The target was an acylphosphatase from Actinomycetes.

Target sequence: MRAAEATITGRVQGVGYRFAAVRRARELGLRGWVRNARDGTVRALIIGDDSAVAQMLDWCSSGPPAALVANVHAVERHPSDYADVTDFDLLP

Starting minibinder sequence: MKKERIKNLIKKIEKFQAKLPKGWYYKDKGDYFELYDPKGRLVAKIYSDSEDDLIDLLAFVSMLNKQ

This is the structural model for those sequences.
Amino acid sequence: MRAAEATITGRVQGVGYRFAAVRRARELGLRGWVRNARDGTVRALIIGDDSAVAQMLDWCSSGPPAALVANVHAVERHPSDYADVTDFDLLP
Amino acid sequence: MKKERIKNLIKKIEKFQAKLPKGWYYKDKGDYFELYDPKGRLVAKIYSDSEDDLIDLLAFVSMLNKQ
Repeated sequence: MRAAEATITGRVQGVGYRFAAVRRARELGLRGWVRNARDGTVRALIIGDDSAVAQMLDWCSSGPPAALVANVHAVERHPSDYADVTDFDLLP
Repeated sequence: MKKERIKNLIKKIEKFQAKLPKGWYYKDKGDYFELYDPKGRLVAKIYSDSEDDLIDLLAFVSMLNKQ
């Protein structure tokens, strides 16, 4: 069980990134959320099995076809702090 | 000008309404769209006056339709 908070930089807003991320995370059985930040980045909380989190972070470095991802910066979190996060949601 | 861009985005999104891949669909609620995944789970509410969310939605549904 692993939790990571990711900041995705590049040409990542307005390209369907948030919707594609929900699709991929749900395919992998992950919990968390994804949102657009005012600084132009995409932010995500990714919680689940260690292998699934690793696969999701790998996907984040590519994103959907229209994205041009420059960097994915991940900070490790404690999964126990997020017991109330049960789905993977698109946030405004 | 923003109002016209939003109107054009909505027209493009509605064009894809019947063409989404099997299991994906959205519902037009007037002021917003609800996008659902193949398991029937709500993915997002996309408000008709949010240009940024409409652009994201259009990019996503265009990607799905090309598969």

All structures and binding outcomes described here were predicted by computation, and none was measured.

## Round 1: A18->K and N65->L

The starting binder received A18->K in its first helix and N65->L in its second. Neither original residue had a steady contact with the target. In the prediction, this variant performed better against the target than the starting design, and it became the current lead.

The new side chains made no lasting contact either, and salt bridges from binder D37 to target R26 and from binder R41 to target D87 disappeared. The contacts did not explain the gain, and neither substitution could be credited alone.

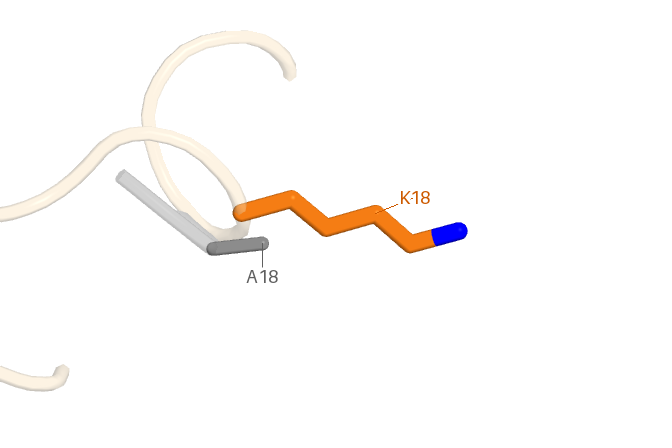
Close-up of A18->K, with the old side chain gray and the new one orange; target residues, blue in the close-ups, are too distant to appear here. Only one of the repeated predictions is pictured each time, with dashes for its possible hydrogen bonds; a bond that most other predictions lack is treated as absent in the text.

## Round 2: L35->I and L57->R

L35->I in the binder's second strand and L57->R in its second helix replaced leucines that both rested against target F19. Carrying this pair, the binder was predicted to attach far less firmly than the current lead.

No reliable bound arrangement emerged. A charged arginine beside an aromatic ring in a nonpolar patch may have been costly to bury, although the branched isoleucine could also have contributed. Both were dropped.

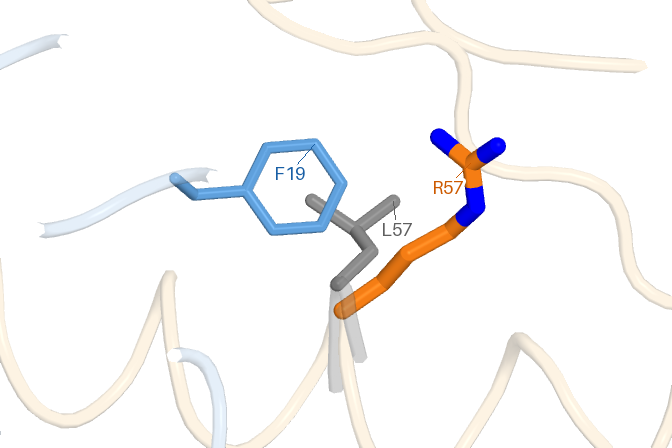
Binder substitution L57->R, shown with target F19.

## Round 3: L57->Y and A59->I

L57->Y and A59->I enlarged two residues of the binder's second helix, where L57 had touched target F19 and A59 had touched target V15. In this variant, the modelled hold on the target was far weaker than the current lead's.

The binder could not be placed with confidence, and the pair was discarded. Crowding between the helix and the target was a plausible cause, with either substitution possibly responsible.

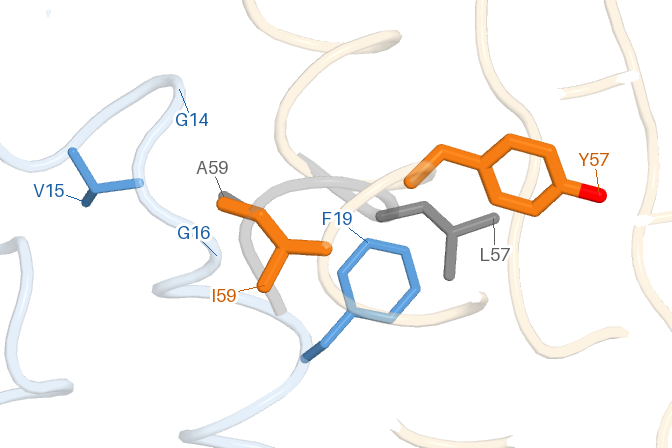
A59->I and L57->Y, shown with target G14, V15, G16 and F19.

## Round 4: M63->I

M63->I changed a methionine late in the binder's second helix that had leaned on target P65. For this variant, the interface was computed to bind better than the current lead's, and the substitution was carried forward.

Binder I63 still met target P65, while binder D56 lost its packing against target G14. The shorter, less flexible isoleucine may have fitted the proline with less loss of freedom, though no added contact accounted for the gain.

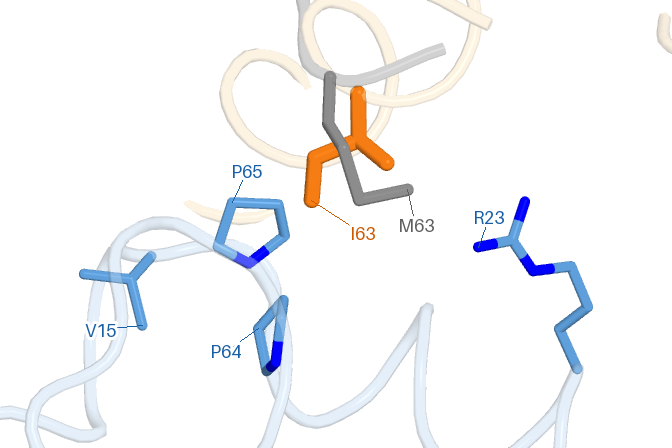
M63->I, shown with target V15, R23, P64 and P65.

## Round 5: R41->F

Binder R41, in a loop, lay against target R26 despite their shared positive charge. The binder was modified through R41->F, and its predicted affinity fell far below that of the current lead, which stayed in place.

F41 still touched target R26, but binder V43 lost contact with target V22. Removing the apparent repulsion had not helped, perhaps because arginine supported a loop position that kept the adjoining strand seated.

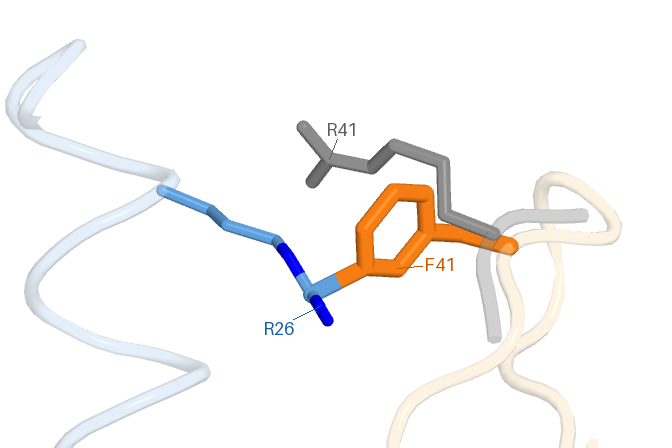
R41->F, shown with target R26.

## Round 6: L64->A

L64->A shortened a leucine near the end of the binder's second helix that had only grazed target R23. Against the target, the variant was predicted to perform far worse than the current lead, and it was set aside.

Binder A64 had no steady target contact, while binder D52 gained a backbone hydrogen bond with target R18. These small changes did little to explain so large a loss. The leucine may have supported the binder's own packing.

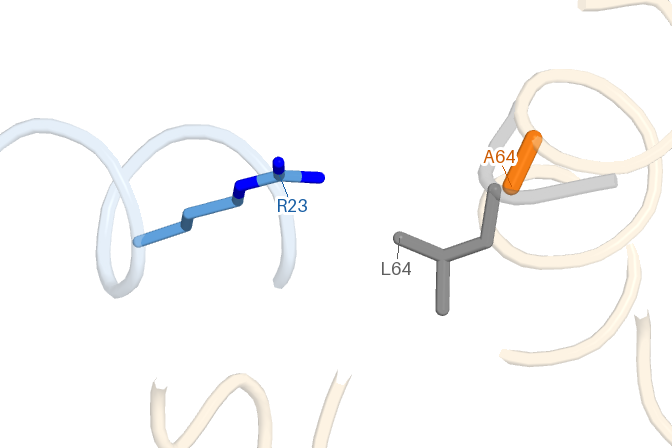
L64->A, shown with target R23.

## Round 7: L57->A and I63->M

In the binder's second helix, L57->A trimmed a side chain touching target F19, and I63->M restored the methionine beside target P65. With these substitutions, the binder was expected to attach much less firmly than the current lead. Neither was kept.

Both positions retained their partners, and binder D56 gained packing against target G16. Undoing round 4 probably explained some of the loss, and alanine likely covered less of target F19 than leucine had.

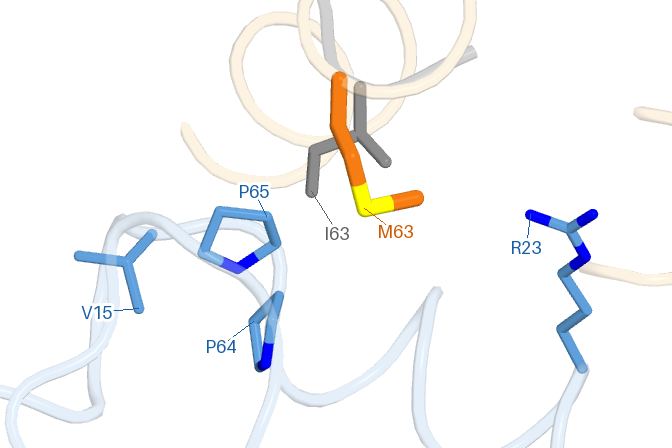
I63->M, shown with target V15, R23, P64 and P65.

## Round 8: A59->W

A59->W put tryptophan in the binder's second helix where alanine had sat against target V15. The variant's predicted grip on the target was far weaker than the current lead's, so alanine stayed.

No dependable complex was obtained. The helix probably ran too close to the target's G14 to G16 loop to admit a large ring, a reading also consistent with the isoleucine tried in round 3.

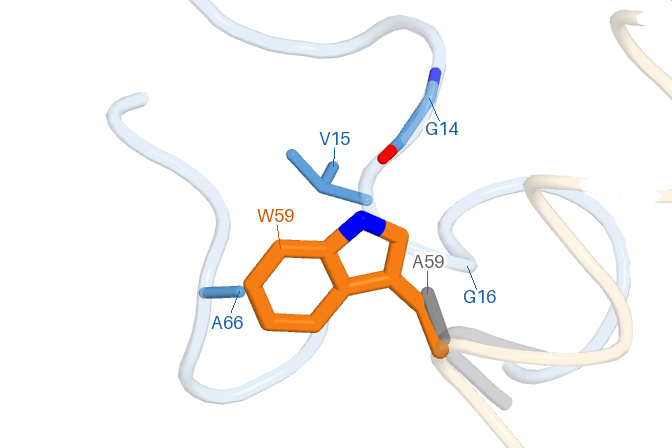
A59->W, shown with target G14, V15, G16 and A66.

## Round 9: D56->Y

D56->Y replaced an aspartate in the binder's second helix that hydrogen-bonded to the backbone of target V15 and G16, formed a salt bridge with target R18 and touched target F19. The modelled interface bound far worse than the current lead's, and the variant was dropped.

Its position on the target was uncertain. A compact carboxylate can accept hydrogen bonds from neighbouring backbone NH groups while pairing with arginine, and a bulky, neutral tyrosine presumably could not fill that role.

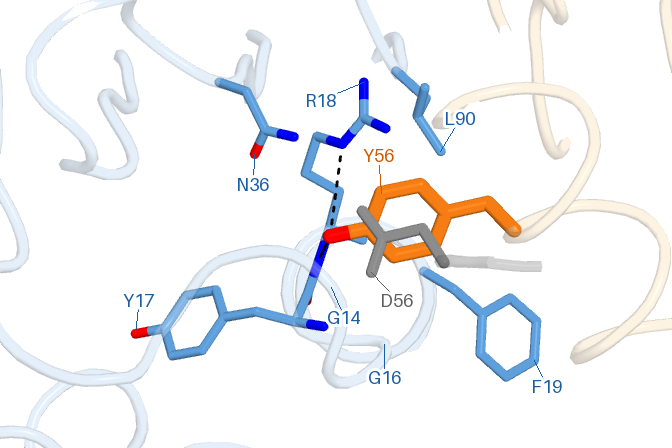
D56->Y, shown with target residues including G14, G16, R18 and F19.

## Round 10: I55->Q

Binder I55, in the second helix, lay over target G14. With I55->Q, computed affinity dropped far below the current lead's, and isoleucine was retained.

Q55 made no steady target contact. Binder D56 gained packing on target G16, but binder L35 left target F19, binder L42 lost its backbone hydrogen bond to target R26, and the charge of binder R41 moved away from that arginine. Losing a nonpolar contact over the glycine may have let the whole binder shift.

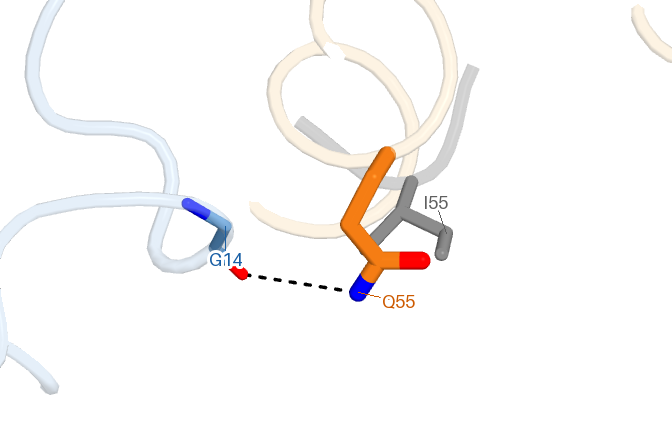
I55->Q, shown with target G14.

## Round 11: F60->A and L64->V

F60->A and L64->V shrank two side chains in the binder's second helix. F60 had nestled against target F19, A20 and R23, while L64 had only brushed that arginine. The variant performed far worse than the current lead in the prediction and was discarded.

No trustworthy binding mode was found. Removing the phenyl ring probably left a hollow against the target helix, but round 6 suggested that shortening binder L64 could also have mattered.

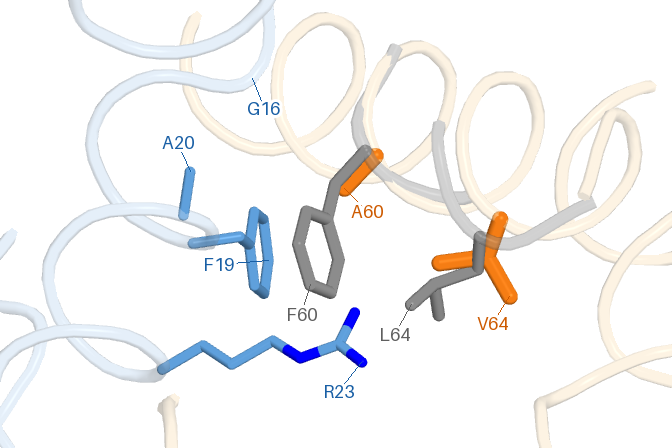
F60->A and L64->V, shown with target G16, F19, A20 and R23.

## Round 12: D53->S and L64->P

D53->S and L64->P altered opposite ends of the binder's second helix, where D53 had formed a salt bridge with target R18 and L64 had skimmed target R23. Carrying both, the binder was predicted to attach less firmly than the current lead, which was retained.

Binder S53 only grazed target R18 and F19, and binder P64 had no steady contact. Binder P21 reached target R23, while binder R41 and D52 formed salt bridges with target D87 and R18, respectively. These gains may have partly offset the lost D53 pairing and proline's tendency to disrupt helices.

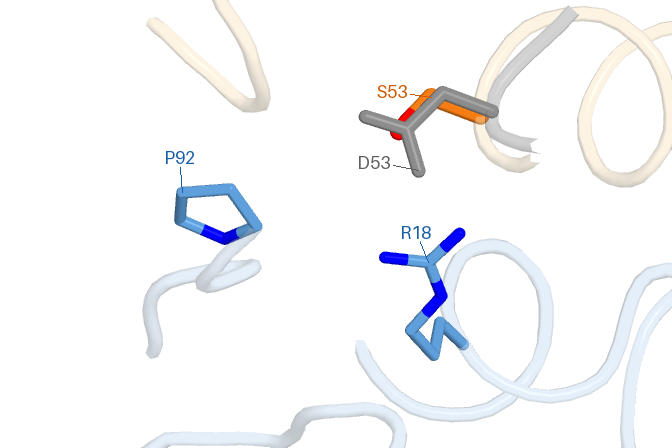
D53->S, shown with target R18 and P92.

## Round 13: F60->I

F60->I exchanged the binder ring that met target F19, A20 and R23 for a smaller, branched side chain. In this variant, the expected hold on the target was much weaker than the current lead's, and phenylalanine stayed.

The complex could not be modelled reliably. Being nonpolar was apparently insufficient here, and the ring's reach and flat face probably mattered.

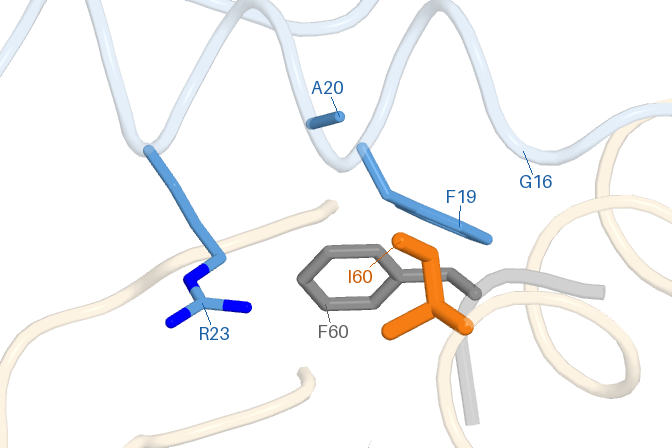
F60->I, shown with target G16, F19, A20 and R23.

## Round 14: R41->Q

R41->Q placed a neutral, polar residue in the binder loop where arginine had rested against target R26. For this variant, the interface was predicted to bind far worse than the current lead's, and the change was not kept.

Q41 scarcely reached target R26. Together with round 5, this suggested that arginine's long, charged side chain offered more than the repulsion cost, although the contacts did not establish how.

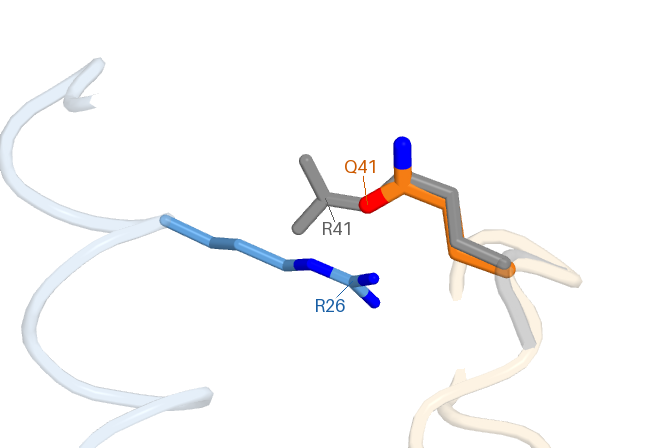
R41->Q, shown with target R26.

## Round 15: D53->Y and Q67->V

Binder D53 paired with target R18 from the second helix, and the binder's terminal Q67 lightly touched target R23. After D53->Y and Q67->V, predicted affinity fell steeply relative to the current lead, and both were dropped.

Y53 lay against target R18 and L90 and hydrogen-bonded to the backbone of target L91, while V67 had no steady contact. Binder V43, D52 and D56 gained interactions with target F19, R18 and G16, respectively, but binder A44, I46 and I55 lost theirs with target L90, F19 and G14. Accommodating tyrosine may have displaced established packing, though its effect was not isolated.

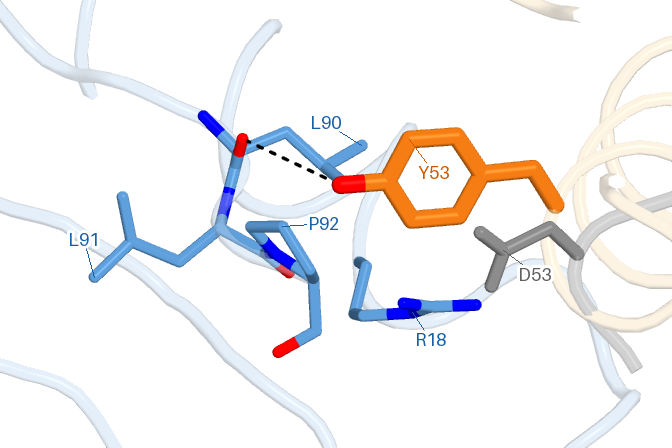
D53->Y, shown with target R18, L90, L91 and P92.

## Round 16: D56->N

D56->N put an amide in place of the binder carboxylate that engaged target R18 and the backbone of target V15 and G16, beside target F19. Against the target, the variant was computed to perform far worse than the current lead, so aspartate remained.

No convincing bound position emerged. Because asparagine is close to aspartate in size, the result pointed to negative charge and hydrogen-bond acceptance as the likely requirements, in agreement with round 9.

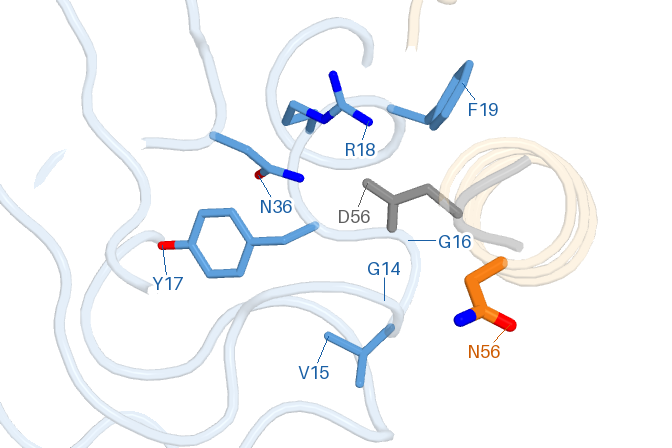
D56->N laid onto the earlier design's pose, with target residues including G14, V15, G16 and R18.

## Round 17: D49->I and I63->M

D49->I changed a binder loop residue with no steady target contact, and I63->M returned methionine to the helix position touching target P65. With this pair, the binder was predicted to attach far less firmly than the current lead, and neither was adopted.

Its placement on the target was unresolved. Since the round 1 design had docked with M63, suspicion fell on D49->I, which may have disturbed the binder's loop. No direct contact explained this.

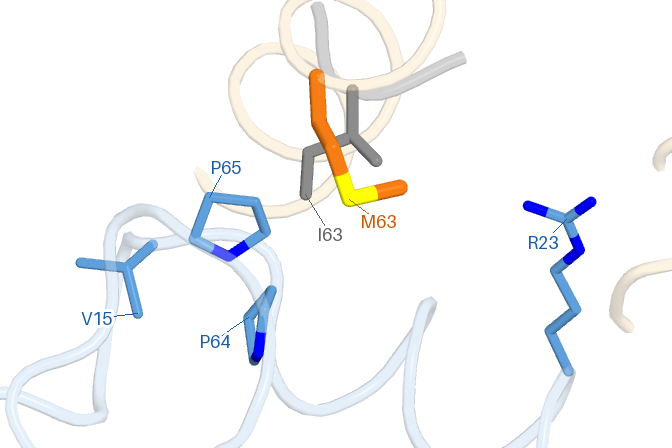
I63->M, shown with target V15, R23, P64 and P65.

## Round 18: L35->F

L35->F introduced an aromatic ring in the binder's second strand, where leucine had touched target F19. In this variant, the predicted hold on the target was stronger than the current lead's, and the substitution was kept.

F35 maintained the contact, and binder V43 now reached target F19 as well. The larger ring probably tightened the nonpolar pocket around that residue.

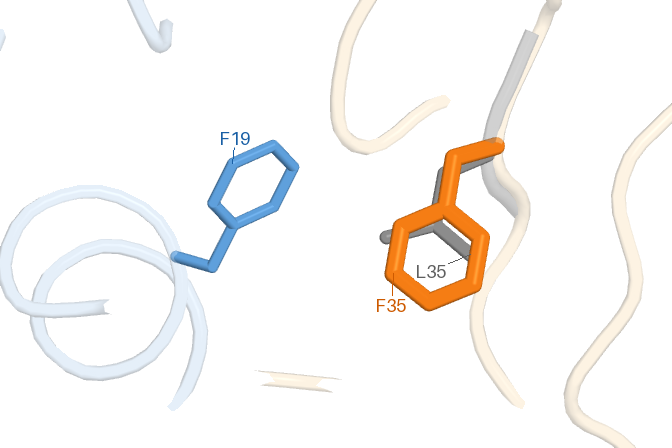
L35->F, shown with target F19.

## Final design

The round 18 variant was the best overall. It carried A18->K, L35->F, M63->I and N65->L, had a confidently modelled interface, and was predicted to bind far better than the starting design.

Final sequence: MKKERIKNLIKKIEKFQKKLPKGWYYKDKGDYFEFYDPKGRLVAKIYSDSEDDLIDLLAFVSILLKQ

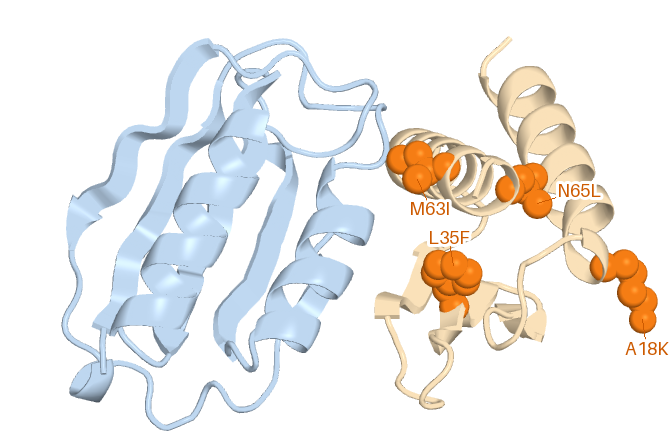
The whole final complex, with the target pale blue, the binder pale orange and side chains that differ from the start as orange spheres.

## What the predictions favored

The predictions favored a nonpolar pocket around target F19, built from binder F35, V43, A44, I46, L57 and F60, with phenylalanine preferred at 35 and 60. Beside it, they favored aspartate at binder position 56 to engage target R18 and the backbone of target G14 to G16. Binder D53 also paired with that arginine, though it was never changed alone.

Along the binder's second helix, the preferred residues were nonpolar I55 over target G14, small A59 against target V15 and branched I63 against target P65. Target R26 was met by binder D37, R41 and the backbone of L42. Binder R41 and L64 both appeared worth keeping, despite a like-charged neighbour for the first and minimal target contact for the second.

The predictions argued against neutralizing binder D56, removing the ring at 60, adding bulk at 59 or making 55 polar. Replacing binder L57 or D49 also looked unfavorable, although that evidence came only from paired substitutions.